Minibinder variants against a UBP-type domain-containing protein

Target, a UBP-type domain-containing protein (possibly a single domain of it): MIKADCVHVSTVREVAPRSEVCEACAREGSTSLALRVCMECGHVGCCDSSPKRHARRHFEETGHPIIIPLVENPNWRWCYIDDTYI

Starting binder, 91 residues: SPLEEVREIVRIHKKKFEDIMRQVENTIMSVKMAIEQLEIAVAGLRLLIEKYKDSSGEIQELLEEARRLIERMEKALAELRARLAELEAAQ

Modelled complex:
């Protein structure tokens, strides 16, 4: 069930990923199972299933709520505030 | 604390599993998305189990919950892979 009326989509910007990897994981020697792109600023962080969950930490630090997977043509978005797919 | 960390990770993965299964539709793209996300979730739970394998008490009970969740996710993965094959064959 996708939340099509998420108000936080207004924060999405036309941004490019800032990195091809989770740089925080690289610095900390941690595993990145999958990568997420912050749609407000382009930060790249590891997913919620990764040990350090750097994409969620970025949301906690900045308030930027919307992510997509780091792939060529993502078919989903996630909102940390609504805690669901949008 | 380790206990709170493990409890939160298991809770997050239970919700993720429920959300994925509720939203999956009978289309190739939706089923592929569900498969990929479940595969990543299983890998995450296995890393959690390995990290805390020498723990005791309540943490070990939570790791057993994580193992049962992996079993449920792997069963769902098998069903989704079969569904994907059927959808691709009908194309």
């Amino acid at each position: 069930m996708i939340k099509a009326d998420c108000v936080h989509v207004s924060t999405v910007r036309e941004v490019a990923p800032r990195s091809e990897v989770c740089e925080a994981c690289a610095r900390e020697g941690s595993t990145s199972l999958a990568l997420r792109v912050c749609m407000e600023c382009g930060h790249v962080g590891c997913c919620d299933s990764s040990p350090k969950r750097h994409a969620r930490r970025h949301f906690e630090e900045t308030g930027h709520p919307i992510i997509i997977p780091l792939v060529e043509n993502p078919n989903w978005r996630w909102c940390y505030i609504d805690d669901t797919y949008i | 604390s380790p206990l709170e960390e493990v409890r939160e990770i298991v809770r997050i993965h239970k919700k993720k599993f429920e959300d994925i299964m509720r939203q999956v539709e009978n289309t190739i793209m939706s089923v592929k998305m569900a498969i990929e996300q479940l595969e990543i979730a299983v890998a995450g739970l296995r890393l959690l189990i390995e990290k805390y394998k020498d723990s005791s008490g309540e943490i070990q009970e939570l790791l057993e919950e994580a193992r049962r969740l992996i079993e449920r996710m792997e069963k769902a993965l098998a069903e989704l892979r079969a569904r994907l094959a059927e959808l691709e064959a009908a194309q």

The site consists mostly of target loops. It includes aromatic residues (W76, W78, Y85), aliphatic ones (M1, I2, L33, A34, P51) and polar or charged ones (D48, S49, R56, D83). The starting binder meets it with two helices: helix 1 reaches target S49, D83, Y85 and M1, while helix 2 runs from target W76 to L33 and P51. All structures and outcomes here are computed predictions, not measurements. Each trial is compared with the parent, the best design up to that point.

1. K16R changes a helix 1 lysine that only grazes target D48 and S49. As far as binding the target goes, the mutation is predicted to be detrimental, and it is dropped. The arginine forms a salt bridge with D48 and a hydrogen bond to S49. Both look favorable, so the contacts do not explain the result.

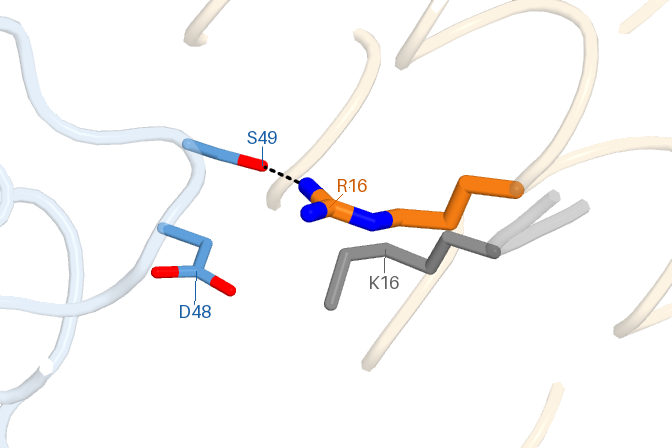
K16R beside target D48 and S49, with the old side chain in gray, the new one in orange and target residues in blue. Throughout, dashed lines are the polar contacts of just the one model drawn; a bond that most other predictions lack is treated as absent in the text.

2. K15H replaces a helix 1 lysine that rests against target D83, forming a salt bridge with it and a hydrogen bond to its backbone. The mutation makes predicted binding far stronger, and this variant becomes the parent. Histidine keeps the packing and hydrogen-bonds to both the backbone and side chain of D83. Binder I12 gains contact with target D48 and R56, although binder R11 also approaches the like-charged R56. The shorter, more rigid side chain may let helix 1 seat more closely.

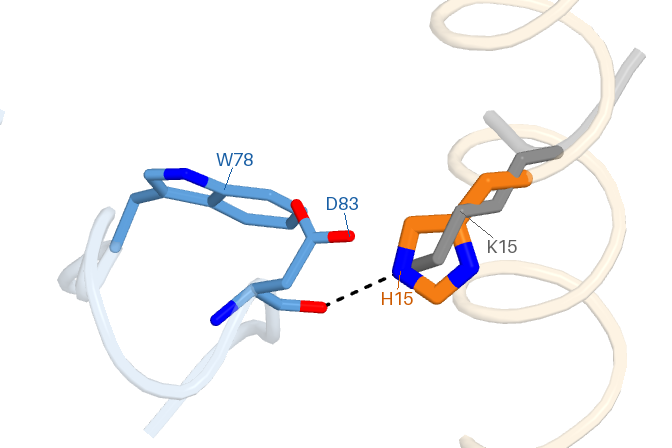
K15H with target W78 and D83.

3. A41K lengthens a helix 2 alanine that has only marginal contact with target S49. The predicted outcome is a complex of about the same stability, and the parent stays. The lysine merely brushes target S49 and Y85, which suggests that it finds room but no useful partner.

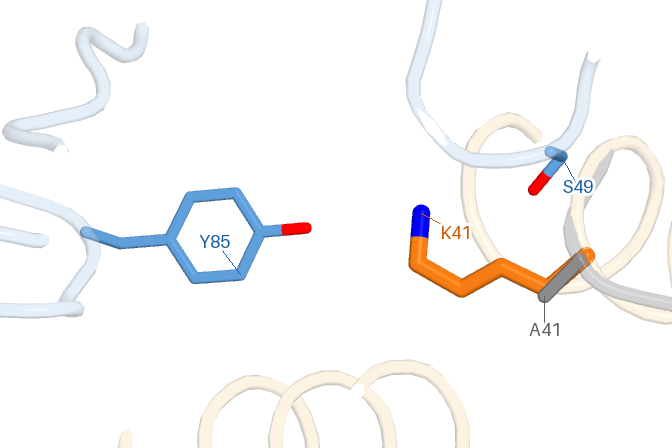
A41K with target S49 and Y85.

4. K16V replaces a lysine that, in the current parent, forms a salt bridge with target D48 and lies against Y85. For target binding, the mutation is predicted to be detrimental, so K16 remains. Valine makes only faint contact with target W78 and Y85. Short and uncharged, it probably cannot match the reach of lysine.

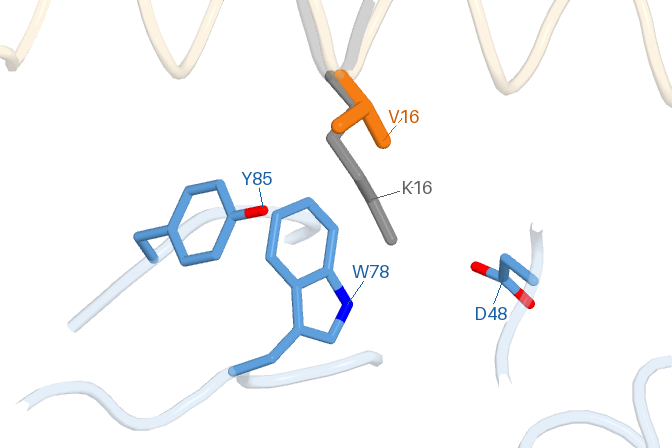
K16V with target D48, W78 and Y85.

5. K16I puts a larger branched residue in place of the same lysine, between target D48 and Y85. It makes modelled binding far weaker and is dropped. Isoleucine touches D48 without compensating its charge, and binder I12 shifts from target D48 and R56 to R53. A nonpolar group against a carboxylate, together with altered seating of the helix, may account for the loss.

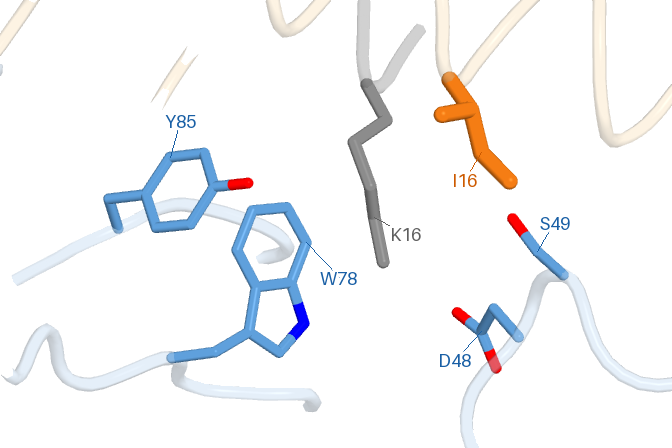
K16I with target D48, S49, W78 and Y85.

6. K16M exchanges that lysine, with its D48 salt bridge and Y85 contact, for an unbranched, neutral side chain. In the prediction, this destabilizes the complex, and the parent is retained. Methionine only skims target S49 and Y85, so a long, flexible shape alone appears insufficient here.

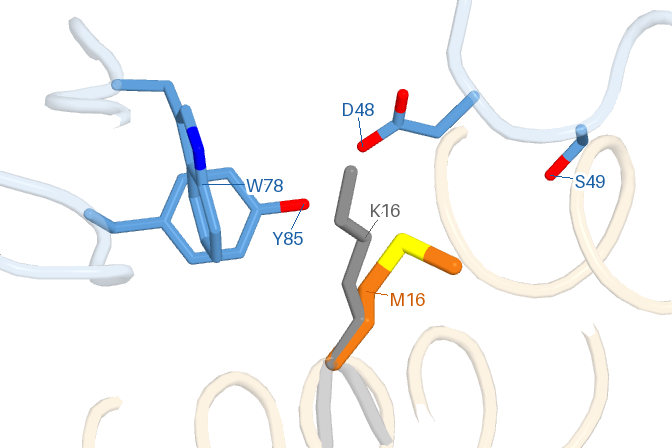
K16M with target D48, S49, W78 and Y85.

7. K16Q places a polar amide where the lysine meets target D48 and Y85. As far as binding goes, it is predicted to be strongly detrimental, and it is not kept. Glutamine has no consistent contact with the target, and binder Q37 loses a hydrogen bond to target R36. Since arginine also fares worse in the starting design, the position seems to favor lysine's combination of charge and slender shape.

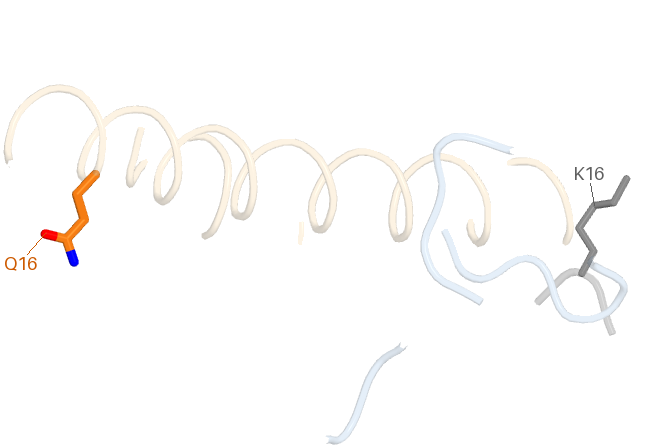
K16Q, with the parent binder superimposed on the variant's pose.

8. G44S adds a small side chain to a helix 2 glycine that lightly touches target L33 and S49. It makes predicted binding far weaker, and glycine stays. The variant cannot be placed on the target with confidence, so its contacts are unknown. One possibility is that the helix passes too close to the target to accommodate even serine.

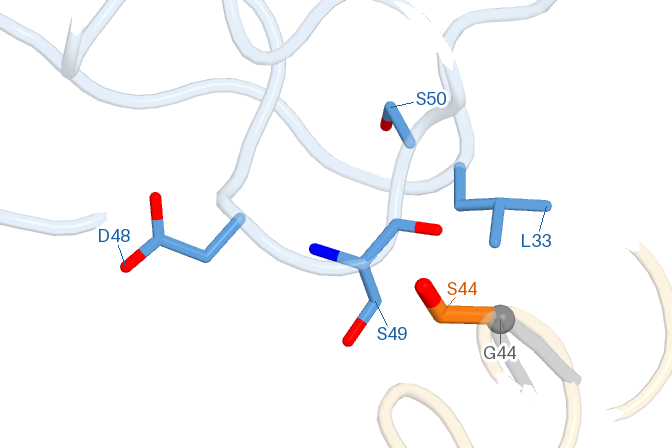
G44S superimposed on the parent's pose, with target L33, D48, S49 and S50.

9. D19V replaces a helix 1 aspartate that touches target T84 and hydrogen-bonds to it and to the backbone of Y85. The computed outcome is a more stable complex, and K15H/D19V becomes the parent. Valine sits against target W78 and Y85, binder H15 also reaches W78, and binder Q23 gains hydrogen bonds to the backbone of target I2. Covering the aromatic rings with a nonpolar group, and perhaps removing a negative charge near target D83, apparently outweighs the lost polar contacts. These include the salt bridge from binder K16 to target D48.

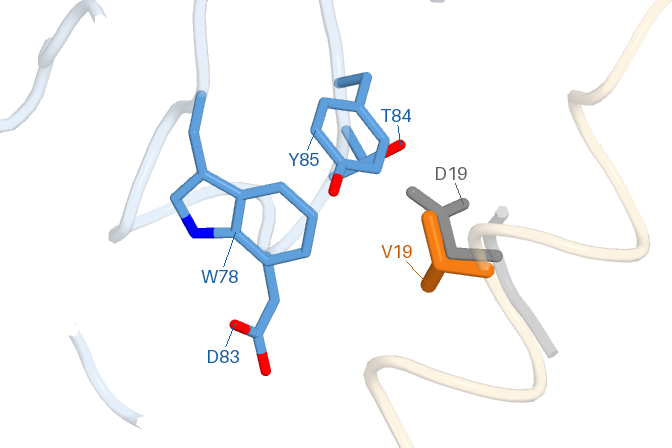
D19V with target W78, D83, T84 and Y85.

10. R11M replaces a helix 1 arginine that lies near another positive residue, target R56. For binding, the mutation is predicted to be neutral, and it is not carried forward. Methionine makes no lasting target contact, while binder E8 gains a salt bridge with target R57. The repulsion between the arginines is probably minor, as it often is when water can screen the charges.

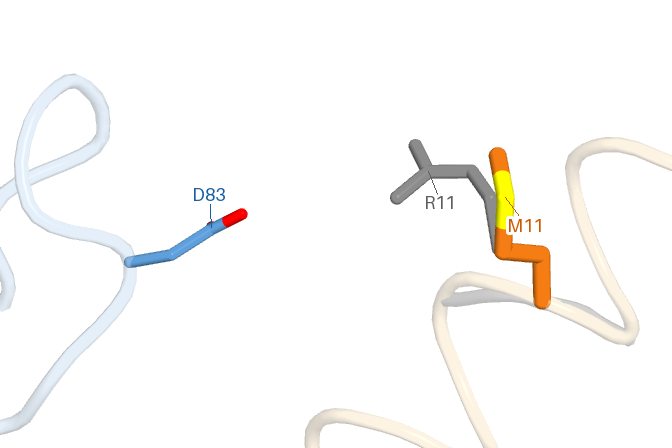
R11M with target D83.

11. H13Y enlarges a helix 1 histidine that rests on target S49 and hydrogen-bonds to it. The mutation makes computed binding far weaker and is dropped. Tyrosine still touches S49 but bonds to its backbone instead, while binder H15 and K16 lose their packing against target W78 and Y85, respectively. The larger ring may push helix 1 away from its preferred position.

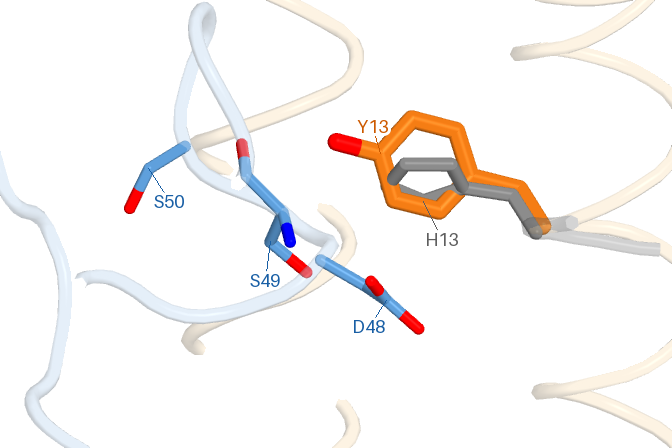
H13Y with target D48, S49 and S50.

12. Q37N shortens a helix 2 glutamine that lies against target W76. The prediction leaves the stability of the complex essentially unchanged, and Q37 stays. Asparagine only grazes target R36, W76 and Y85, while binder I40 regains contact with target A34. Either the glutamine contributes little or the neighboring contact compensates.

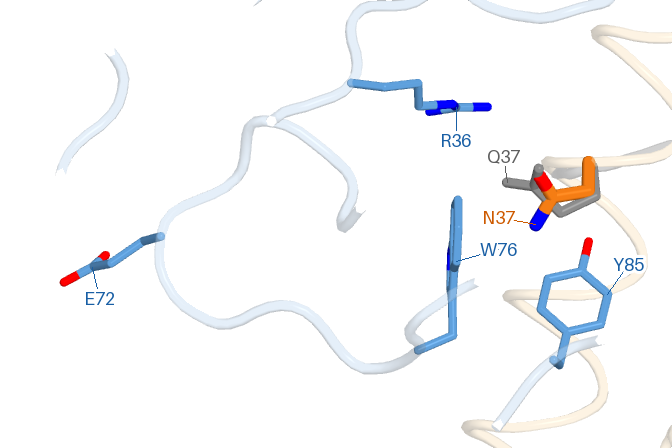
Q37N with target R36, E72, W76 and Y85.

13. A43I adds bulk to a helix 2 alanine that just reaches target L33. As far as binding the target goes, the expected effect is neutral, and the parent is kept. Isoleucine packs against L33, as binder I40 now does too. Extra nonpolar contact with this leucine seems to be tolerated without adding much.

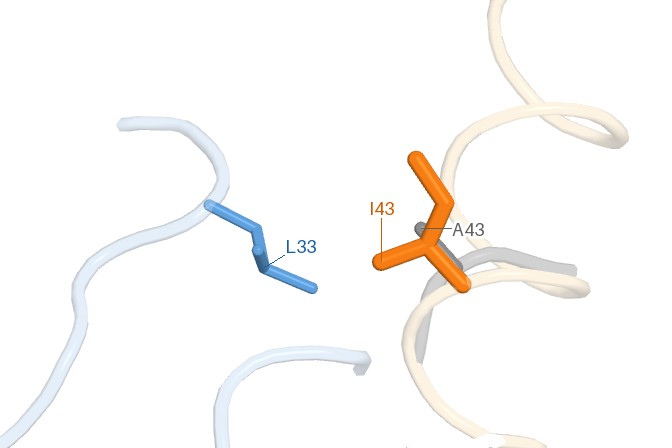
A43I with target L33.

14. Q23G removes the side chain of a helix 1 glutamine that touches target M1, I2 and Y85 and hydrogen-bonds to T84 and the backbones of I2 and Y85. It makes predicted binding little different, and Q23 stays. Glycine retains the backbone-to-backbone bond with I2, which needs no side chain. Binder V19, I40 and A43 gain contacts with target T84, A34 and L33, respectively, which may offset the losses.

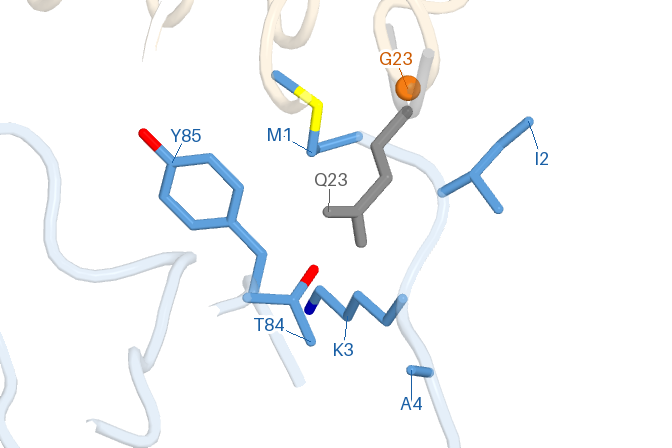
Q23G with target M1, I2, K3, A4, T84 and Y85.

15. M33S puts a small polar residue in place of a helix 2 methionine nestled against target M1, W76 and Y85. The modelled outcome is a complex about as stable as before, so the parent stands. Serine hydrogen-bonds to target N75, and binder Q37 gains packing and a hydrogen bond with Y85. These contacts plausibly make up for the missing methionine.

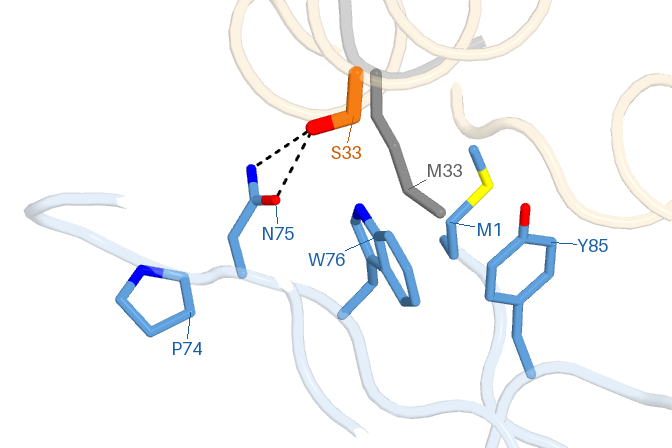
M33S with target M1, P74, N75, W76 and Y85.

16. H13S shrinks the histidine that touches and hydrogen-bonds to target S49. For target binding, it is predicted to be neutral, and H13 remains. Serine has no persistent target contact, and binder I9 loses contact with target R53, while helix 2 gains contacts with target T31 and A34. Taken with H13Y, this suggests that avoiding excess bulk matters more here than bonding to S49.

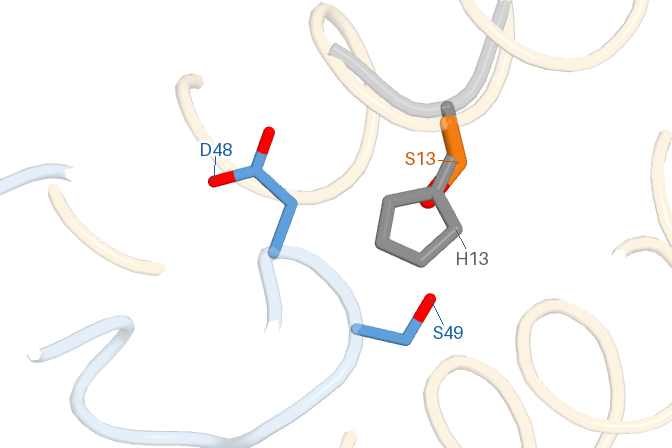
H13S with target D48 and S49.

The best design overall is K15H/D19V, with a confidently modelled interface and far better predicted binding than the start.

Final binder: SPLEEVREIVRIHKHKFEVIMRQVENTIMSVKMAIEQLEIAVAGLRLLIEKYKDSSGEIQELLEEARRLIERMEKALAELRARLAELEAAQ

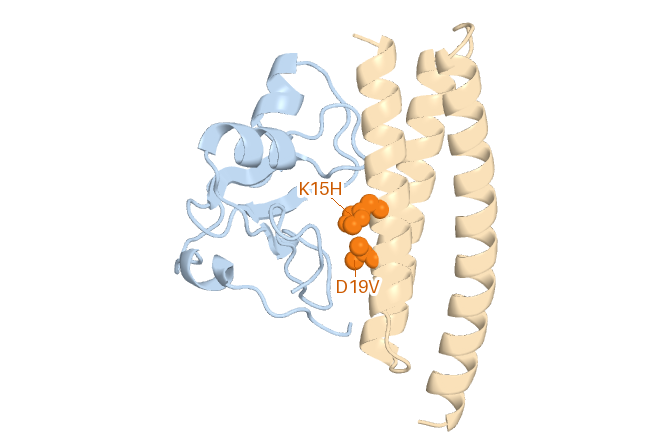
The final complex, with the target in pale blue, the binder in pale orange and the mutated side chains, H15 and V19, as orange spheres.

The predictions favor a binder whose helix 1 fits closely against target D83, W78 and Y85 through positions 15, 16 and 19. Position 15 does better with histidine, which hydrogen-bonds to D83, than with lysine. Position 19 does better with nonpolar valine against the aromatic rings than with aspartate. Position 16 favors lysine over arginine, valine, isoleucine, methionine and glutamine, although those comparisons precede D19V. In the final design this lysine lies against W78 and Y85 without its D48 salt bridge, and its Y85 contact disappears in several neutral variants, so no single contact explains the preference.

Binder residues 20, 23 to 25, 30 and 33 surround the start of the target chain, while binder M33 and Q37 meet target W76 and binder L47 meets target L33 and P51. Of these, positions 23, 33 and 37 each accept a smaller side chain with little predicted change, and the rest are untested. Removing the charge at binder position 11, adding one at 41 or adding bulk at 43 brings no predicted gain. The predictions favor keeping glycine rather than serine at 44, and histidine or serine rather than bulky tyrosine at 13, two positions where the binder passes close to target S49.